Mutations in an antibody Fv against glucose-6-phosphate isomerase

The target is glucose-6-phosphate isomerase from a TACK group archaeon, possibly just one domain of it. The site spans strands and neighbouring loops that mix charged, polar and nonpolar side chains.

Target sequence: MWSIIESEKIPFSSYPKGVSSIKRILEQKTVGSRRFTGFGLLEIPPGGIFPQHTHPDREEIYYVLSGSGTIMIEDKEMEAKEGLTIYVPGEFPHGMRNQTDKPLIVLFVHALV

Starting Fv: VH: QVQLQESGAEVMKPGASVKISCKATGYTFTDYMMEWVKQRPGHGLEWIGEIIPKSGKAYYNEKFKGKATFTADTSSNTAYMQLSSLTSEDSAVYYCARGQTGMRYWGQGTTLTVSS VL: DIELTQSPATLSVTPGDSVSLSCRASQSVYNYLHWYQQKSHESPRLLIKYATTLLSGIPSRFSGSGSGTDFTLSINSVETEDFGMYFCQQSFRLPMTFGGGTKLEIK

Predicted starting complex, target first:
């Protein structure tokens, strides 16, 4: 069964152990997806952090919609800027920090491996 | 082996500018941010800010905006901090360090003395 | 800015004593709290990251505990090379900040 989801009707909620919030637009169980486990938006406010984490059973894509900051993958630290696409196999630790005075907005997708 | 080698001690007059260097060896310079820290007796340690060497993008503690300017030269694997409009309050030891969440590697420190 | 308050300011001990150094944050930093040692005329040395993770090459007599606002660095059976300054530092929210330090000195 296909689905149409109105993202603007879904609120952001706090993400644990960081200074960030998340909007889970699509979840596997709510739409019956075979492989996609999630699709949504991550918001990291000025000075905030999206904590470093792993998801060994999934692979992830991040796309920076607006703003900038840094991404950490393993121990490497790189600029995250608007238009950057990041593919991460879920066994690698990854997280983000917003050093700027504007929100960092990131689209995420994750799927079963 | 990771090493951060800072430039030598500086004695400067009030109102001048100084540029402190931090040469990195033993790792891929463009893969890590560089942190800058001030240490003054009686005032402890203060984070000045950080730079992404690959892009040259720098982020500053608000307290040091207008005082400190960071640059990086990826061809020589060297980070720089310039301090402008020096006053006696700028007399301190300045460190470069690597590690955004726990600074594992530190330069040896650069002592700056500002006197008339 | 998140203020880190270290106590005591000075701790005088005899080698072989066990000690605890306190760091209190003005708001929760979860586990984004790191401990450094600094000896005279030396750069800071990272001992513990993320409140409890001992860095490779640091003696096992050092340990960290706590989360949120209250953190402790413990040294079991202090050795002569342990005397010096100890700082805590948070990386939860920018600007990153340091505590004022605890001086560990020989009695």
């Amino acid at each position: 069964m296909w689905s149409i989801i109105e993202s603007e009707k879904i609120p952001f909620s706090s993400y644990p152990k960081g200074v960030s919030s998340i909007k889970r637009i699509l979840e596997q169980k709510t739409v019956g997806s075979r492989r996609f486990t999630g699709f949504g938006l991550l918001e990291i406010p000025p000075g905030g952090i999206f904590p470093q984490h792993t998801h060994p059973d999934r692979e992830e894509i991040y796309y920076v919609l607006s703003g900038s900051g840094t991404i950490m993958i393993e121990d490497k630290e790189m600029e995250a800027k608007e238009g950057l696409t990041i593919y991460v196999p879920g066994e690698f630790p990854h997280g983000m920090r917003n050093q700027t005075d504007k929100p960092l907005i990131v689209l995420f997708v994750h799927a079963l491996v | 082996q990771v090493q951060l080698q800072e430039s030598g001690a500086e004695v400067m007059k009030p109102g001048a500018s100084v540029k402190i260097s931090c040469k990195a060896t033993g790792y891929t310079f463009t893969d890590y941010m560089m942190e800058w820290v001030k240490q003054r007796p009686g005032h402890g340690l203060e984070w000045i800010g950080e730079i992404i060497p690959k892009s040259g993008k720098a982020y500053y503690n608000e307290k040091f905006k207008g005082k400190a300017t960071f640059t990086a030269d990826t061809s020589s694997n060297t980070a720089y901090m310039q301090l402008s409009s020096l006053t006696s309050e700028d007399s301190a030891v300045y460190y470069c360090a690597r590690g955004q969440t726990g600074m594992r590697y530190w330069g040896q420190g650069t002592t700056l003395t500002v006197s008339s | 800015d998140i203020e880190l308050t270290q106590s005591p300011a000075t701790l005088s001990v005899t080698p072989g004593d066990s000690v605890s150094l306190s760091c209190r944050a003005s708001q929760s930093v979860y586990n984004y709290l790191h401990w450094y040692q600094q000896k005279s005329h030396e750069s800071p040395r990272l001992l513990i990251k993320y409140a409890t993770t001992l860095l490779s090459g640091i003696p096992s007599r050092f340990s960290g505990s706590g989360s949120g606002t209250d953190f402790t660095l413990s040294i079991n059976s202090v050795e002569t090379e342990d005397f010096g300054m100890y700082f805590c530092q948070q990386s939860f929210r920018l600007p990153m900040t340091f505590g004022g330090g605890t001086k560990l000195e020989i009695k």

Numbering is sequential along each chain, and only antibody residues carry a VH or VL label. At the start, VH lies mainly against the target's acidic stretch from Asp75 to Glu79, while VL covers Lys17 to Val19, Ile49 and Arg97. Both reach Gln99. Nothing here is measured; all structures and effects on binding are model predictions.

1. VH Y59R, in CDR-H2, is predicted to weaken binding greatly relative to the starting design. The tyrosine rests against target Gln99, whereas the arginine variant cannot be placed reliably. A flexible, charged chain may be a poor substitute for the flat ring, but its contacts are unknown.

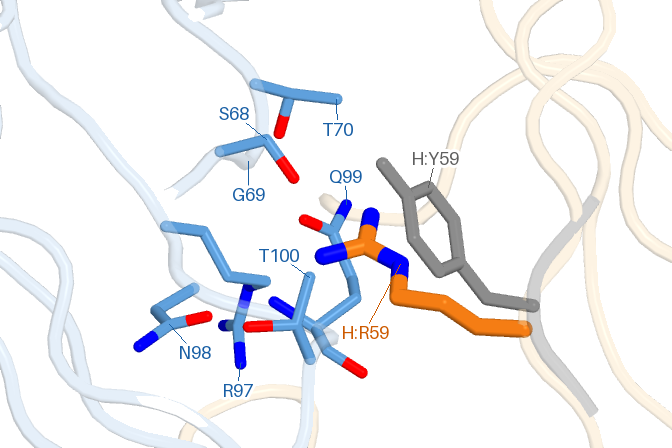
VH Y59R laid onto the earlier design's pose near target Gln99 and Thr100, with the old side chain gray, the new one orange and target residues blue. Here and below, any dashes link polar atoms that lie close in one sampled model; the text goes by what most predictions agree on, which may be fewer bonds.

2. VH I52R + VL L94Y, in CDR-H2 and CDR-L3, is predicted to weaken binding. The arginine keeps the isoleucine's packing against target Glu79 and adds hydrogen bonds to Thr70 and the Gly69 backbone. The tyrosine stays against Arg97 and Gln99 and adds packing and a backbone hydrogen bond at Gly47. However, VH Met33 leaves Thr70 and VH Ser55 loses its hydrogen bond to Glu79. These losses may outweigh the gains, though neither mutation can be blamed alone.

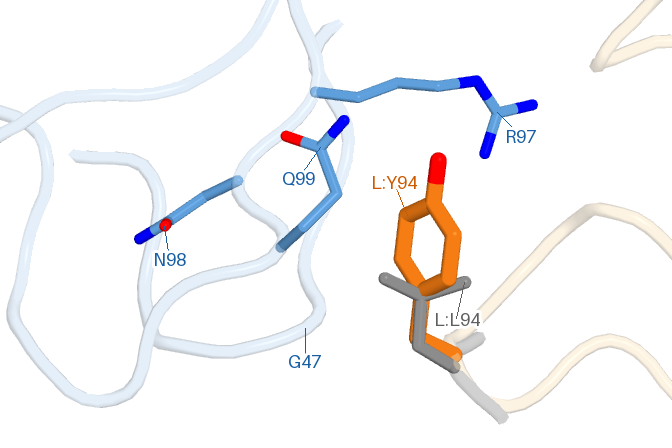
VL L94Y beside target Gly47, Arg97 and Gln99.

3. VL Y30W, in CDR-L1, leaves predicted binding about the same. Either ring lies against target Lys17, and the larger one finds no further partner. The tyrosine stays.

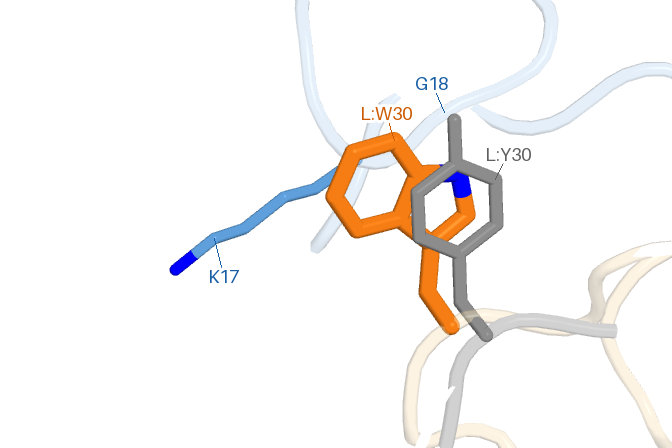
VL Y30W with target Lys17 and Gly18.

4. VH Y59V is predicted to weaken binding sharply. The ring that meets target Gln99 gives way to a short, branched side chain, and the modelled placement is again uncertain. With both a charged and a nonpolar replacement faring badly, the tyrosine itself seems to matter.

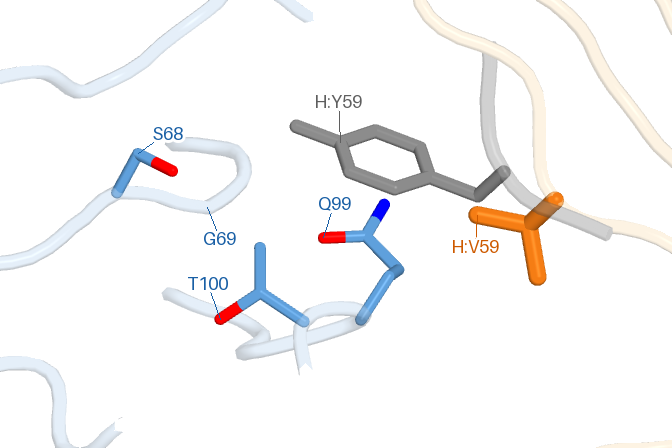
VH Y59V near target Ser68, Gly69, Gln99 and Thr100.

5. For VH G99A, at the start of CDR-H3, the prediction is much weaker binding. The glycine only grazes target Glu77, and the alanine variant yields no trustworthy arrangement, so contacts do not explain the loss. There may be no room for a methyl group, or the loop may need glycine's backbone freedom.

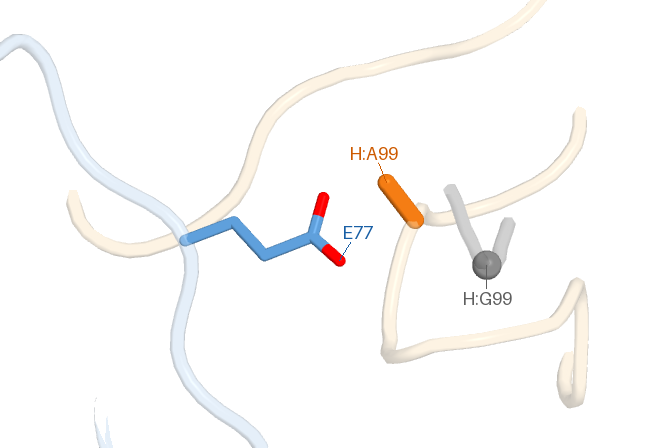
VH G99A next to target Glu77.

6. VH M33Y + VL F92L, in CDR-H1 and CDR-L3, is predicted to weaken binding. The tyrosine keeps packing against target Thr70 and Glu77, reaches Met78, and hydrogen-bonds to Thr70 and the Glu79 backbone, but lacks the methionine's backbone bond to Glu77. The leucine retains Ile49 while giving up Gly18 and Val19. Although VH Glu50 gains a salt bridge to Arg97, backbone bonds from VH Asp31 to Glu77 and VL Ser91 to Arg97 disappear. The pair may shift how the Fv sits.

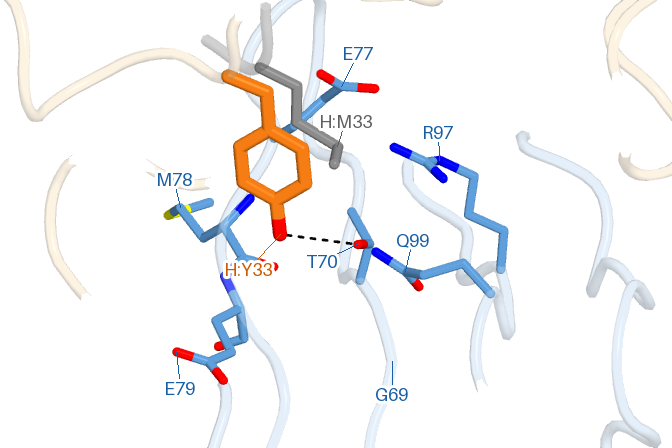
VH M33Y among target Thr70, Glu77, Met78 and Glu79.

7. VH Y32H + VL S91V, in CDR-H1 and CDR-L3, makes little difference to predicted binding. The tyrosine hydrogen-bonds to target Asp75 and lies against it and Lys76; histidine keeps only Asp75, bonding to its backbone. Valine preserves the serine's bond to Arg97, plausibly because it comes from the antibody's main chain. Neither mutation is kept.

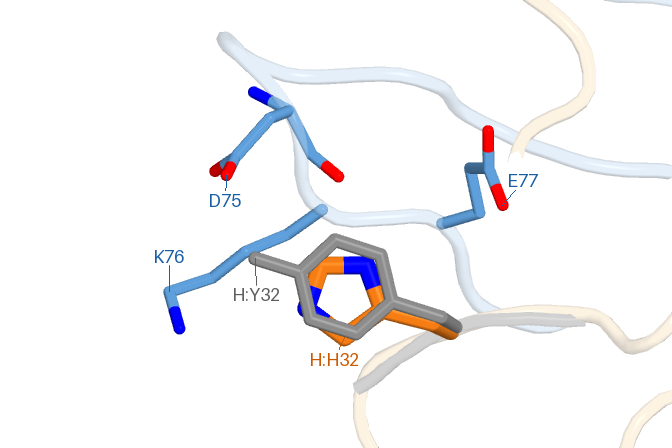
VH Y32H alongside target Asp75, Lys76 and Glu77.

8. VH D31R, a charge reversal in CDR-H1, is predicted to weaken binding severely. The backbone bond to target Glu77 survives, but the salt bridge to Lys76 goes, as does the bond from VH Tyr32 to Asp75. New hydrogen bonds from VL Tyr32 and VL Tyr50 to Gln52 do not compensate. Replacing the lysine's negative partner with a positive charge is the likely cost.

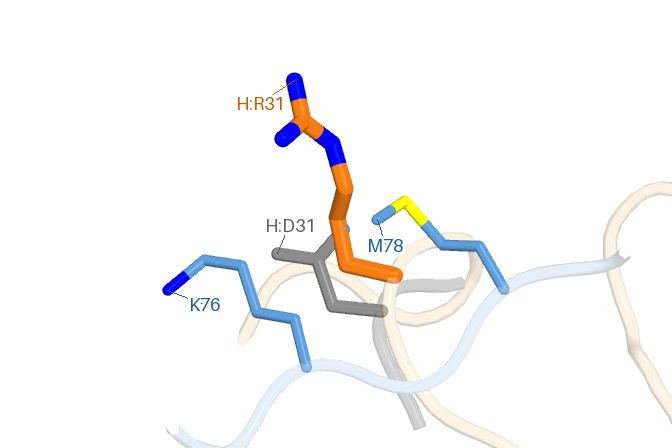
VH D31R with target Lys76 and Met78.

9. VH M33L + VH I52L is predicted to strengthen binding, and replaces the start as the best design so far. VH Leu33 keeps the packing and backbone bond at target Glu77 but leaves Thr70, while VH Leu52 covers Met78 as well as Glu79. VH Glu50 gains a salt bridge to Arg97, and hydrogen bonds from VH Ser55, VH Gln100 and VL Ser91 are lost. A better nonpolar fit along the strand may be responsible, though the two leucines' contributions cannot be separated.

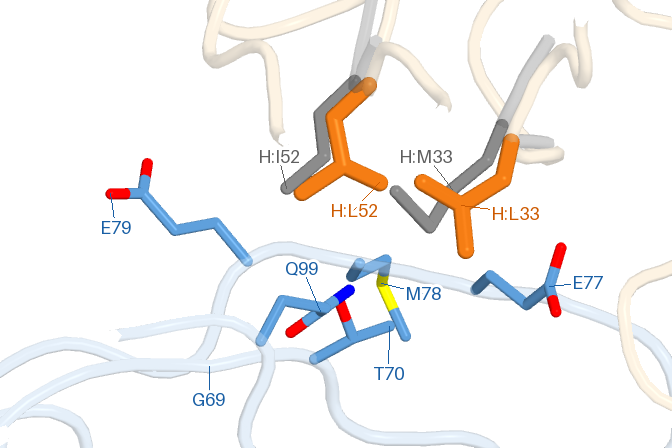
VH M33L + VH I52L by target Thr70, Glu77, Met78 and Glu79.

10. Adding VL Y32R, in CDR-L1, is predicted to weaken binding. The tyrosine hydrogen-bonds to the backbone of target Lys17, whereas arginine merely brushes Lys17, Pro51 and Gln52. Losing that bond and bringing a positive charge near the lysine probably outweighs new packing elsewhere, at target Met72 and Val19.

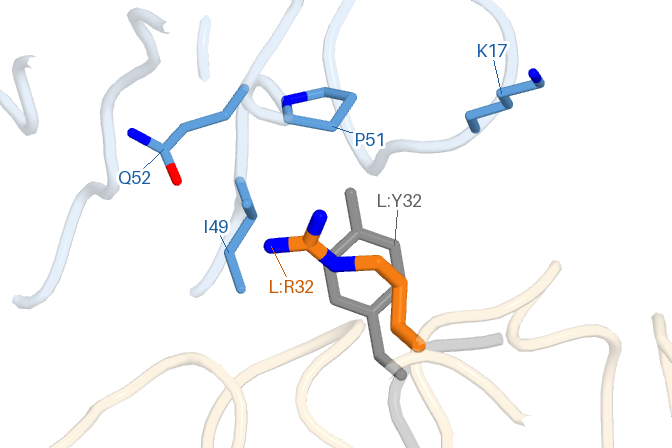
VL Y32R near target Lys17, Ile49, Pro51 and Gln52.

11. With VH T101L, in CDR-H3, binding is predicted to strengthen. The threonine has no lasting contact, but leucine reaches target Gln52 and Met72, apparently filling unused space. The backbone of VH Gln100 now bonds to Glu77, and those of VL Ser91 and VL Phe92 to Arg97, while the VH Glu50 salt bridge goes. The mutation joins the best design so far.

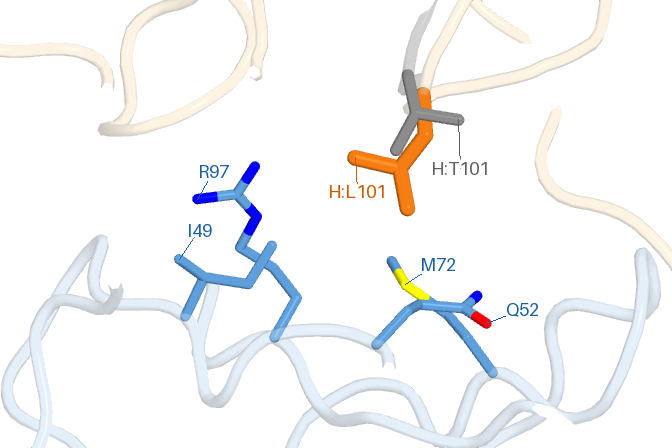
VH T101L among target Ile49, Gln52, Met72 and Arg97.

12. VH Q100N + VL L94D, in CDR-H3 and CDR-L3, is predicted to weaken binding. The shorter asparagine still bonds to target Glu77, but loses the glutamine's Met72 packing and hydrogen bond to Arg97. Aspartate keeps the backbone bond to Gly47 and trades the leucine's packing against Gly47, Arg97 and Gln99 for a salt bridge to Arg97. VH Glu50 also pairs with Arg97, while VH Lys57 loses its salt bridge to Glu79. The new charge pairs seem not to repay the combined losses.

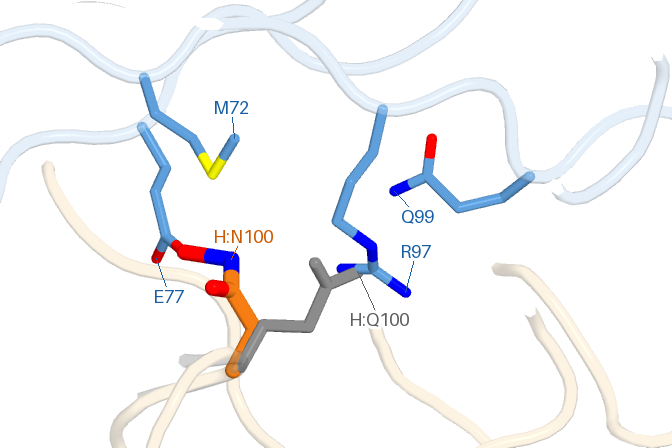
VH Q100N with target Met72, Glu77 and Arg97.

13. VH L52F leaves predicted binding essentially unchanged and is not carried forward. The ring adds target Thr70 to the leucine's contacts with Met78 and Glu79, and VH Ser55 regains its bond to Glu79. Perhaps offsetting this, VH Lys57 parts from Glu79, VH Gln100 loses its bond to Arg97, and VH Glu35 approaches the like-charged Glu77.

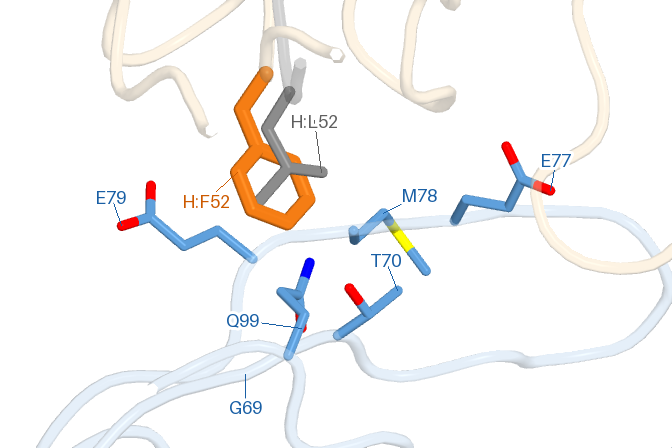
VH L52F beside target Thr70, Met78 and Glu79.

14. VH L52S is predicted to weaken binding. Serine holds none of the leucine's contacts with target Met78 and Glu79, and VH Leu33 no longer packs against Glu77. VH Glu35 again nears Glu77, but since that also happens with phenylalanine, lost nonpolar bulk is the likelier cause.

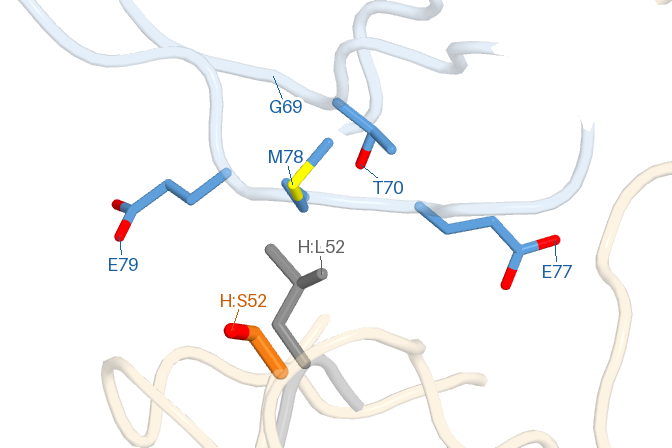
VH L52S near target Glu77, Met78 and Glu79.

15. Predicted binding holds roughly steady with VL Y30N. Where tyrosine leans on target Lys17, asparagine only skims Pro16 and Lys17. Together with the tryptophan result, this suggests the contact contributes little. The tyrosine is retained.

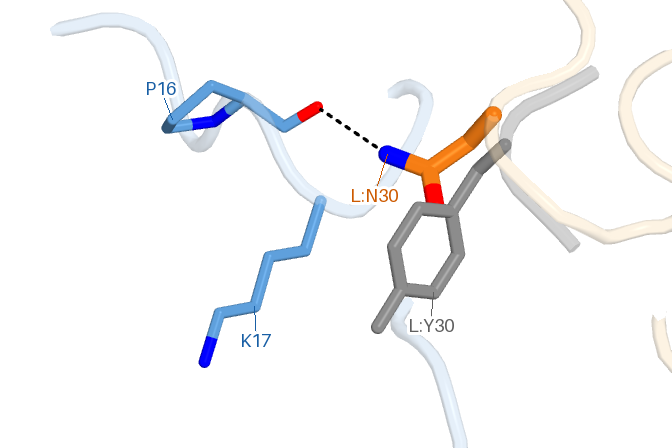
VL Y30N with target Pro16 and Lys17.

16. VL F92L on its own is predicted to strengthen binding and is kept. Leucine gives up the phenylalanine's contacts with target Lys17 and Ile49 but retains Gly18, Val19 and the backbone bond to Arg97. VL Tyr30 now reaches Gly18 and VL Tyr32 bonds to the Lys17 backbone, so the smaller side chain may let CDR-L1 settle against that loop. VH Gln100 switches from a backbone to a side-chain bond with Glu77 and loses its Arg97 packing, and VH Leu101 leaves Met72. The loss in design 6 may therefore reflect VH M33Y or the different background.

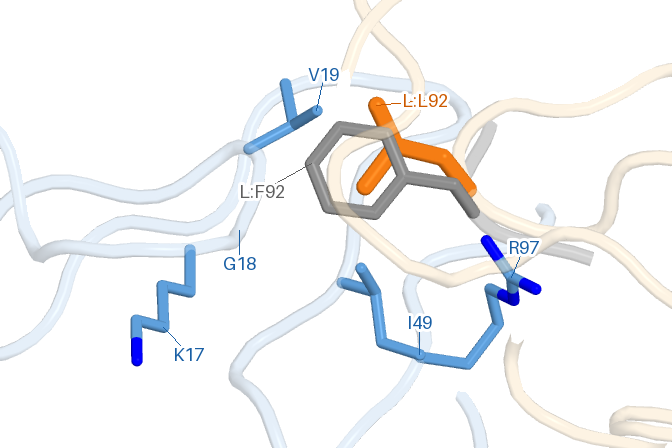
VL F92L among target Lys17, Gly18, Val19, Ile49 and Arg97.

The best design overall is design 16, carrying VH M33L + VH I52L + VH T101L + VL F92L. It is predicted to bind far more strongly than the start, and its interface is modelled with confidence.

Final Fv: VH: QVQLQESGAEVMKPGASVKISCKATGYTFTDYLMEWVKQRPGHGLEWIGEILPKSGKAYYNEKFKGKATFTADTSSNTAYMQLSSLTSEDSAVYYCARGQLGMRYWGQGTTLTVSS VL: DIELTQSPATLSVTPGDSVSLSCRASQSVYNYLHWYQQKSHESPRLLIKYATTLLSGIPSRFSGSGSGTDFTLSINSVETEDFGMYFCQQSLRLPMTFGGGTKLEIK

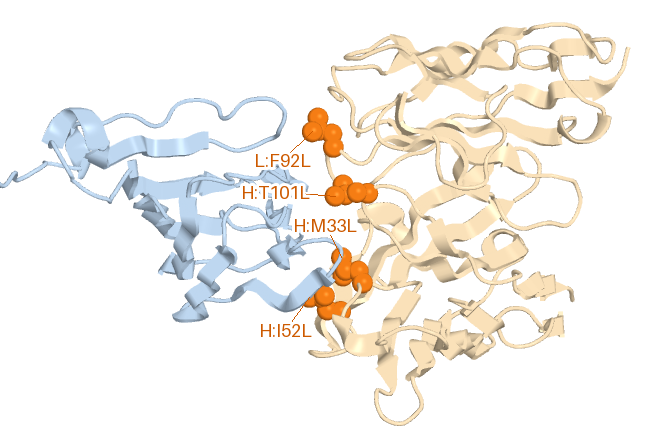
The whole final complex, with the target pale blue, the Fv pale orange and side chains that differ from the start as orange spheres.

Along the target's Asp75 to Glu79 stretch, the predictions favor matched charges beside nonpolar packing. VH Asp31 pairs with Lys76, VH Lys57 pairs with Glu79, and VH Tyr32 hydrogen-bonds to Asp75. Leucines at VH 33 and VH 52 fit the strand, with phenylalanine an acceptable alternative at VH 52. Leucine is also favored at VH 101, which ends up against Ile49, and at VL 92, against Gly18 and Val19.

The predictions support keeping VH Tyr59 against Gln99, glycine at VH 99 and VL Tyr32 at the Lys17 backbone. VH Gln100 and VL Leu94 around Arg97 also look worth keeping, though that evidence comes from paired mutations, while VL 30 tolerates both larger and smaller side chains. The changes to avoid, as modelled, are arginine at VH 31, VH 59 or VL 32, valine at VH 59, alanine at VH 99 and a small polar residue at VH 52. Extra hydrogen bonds or salt bridges do not reliably improve predicted binding when existing packing is lost.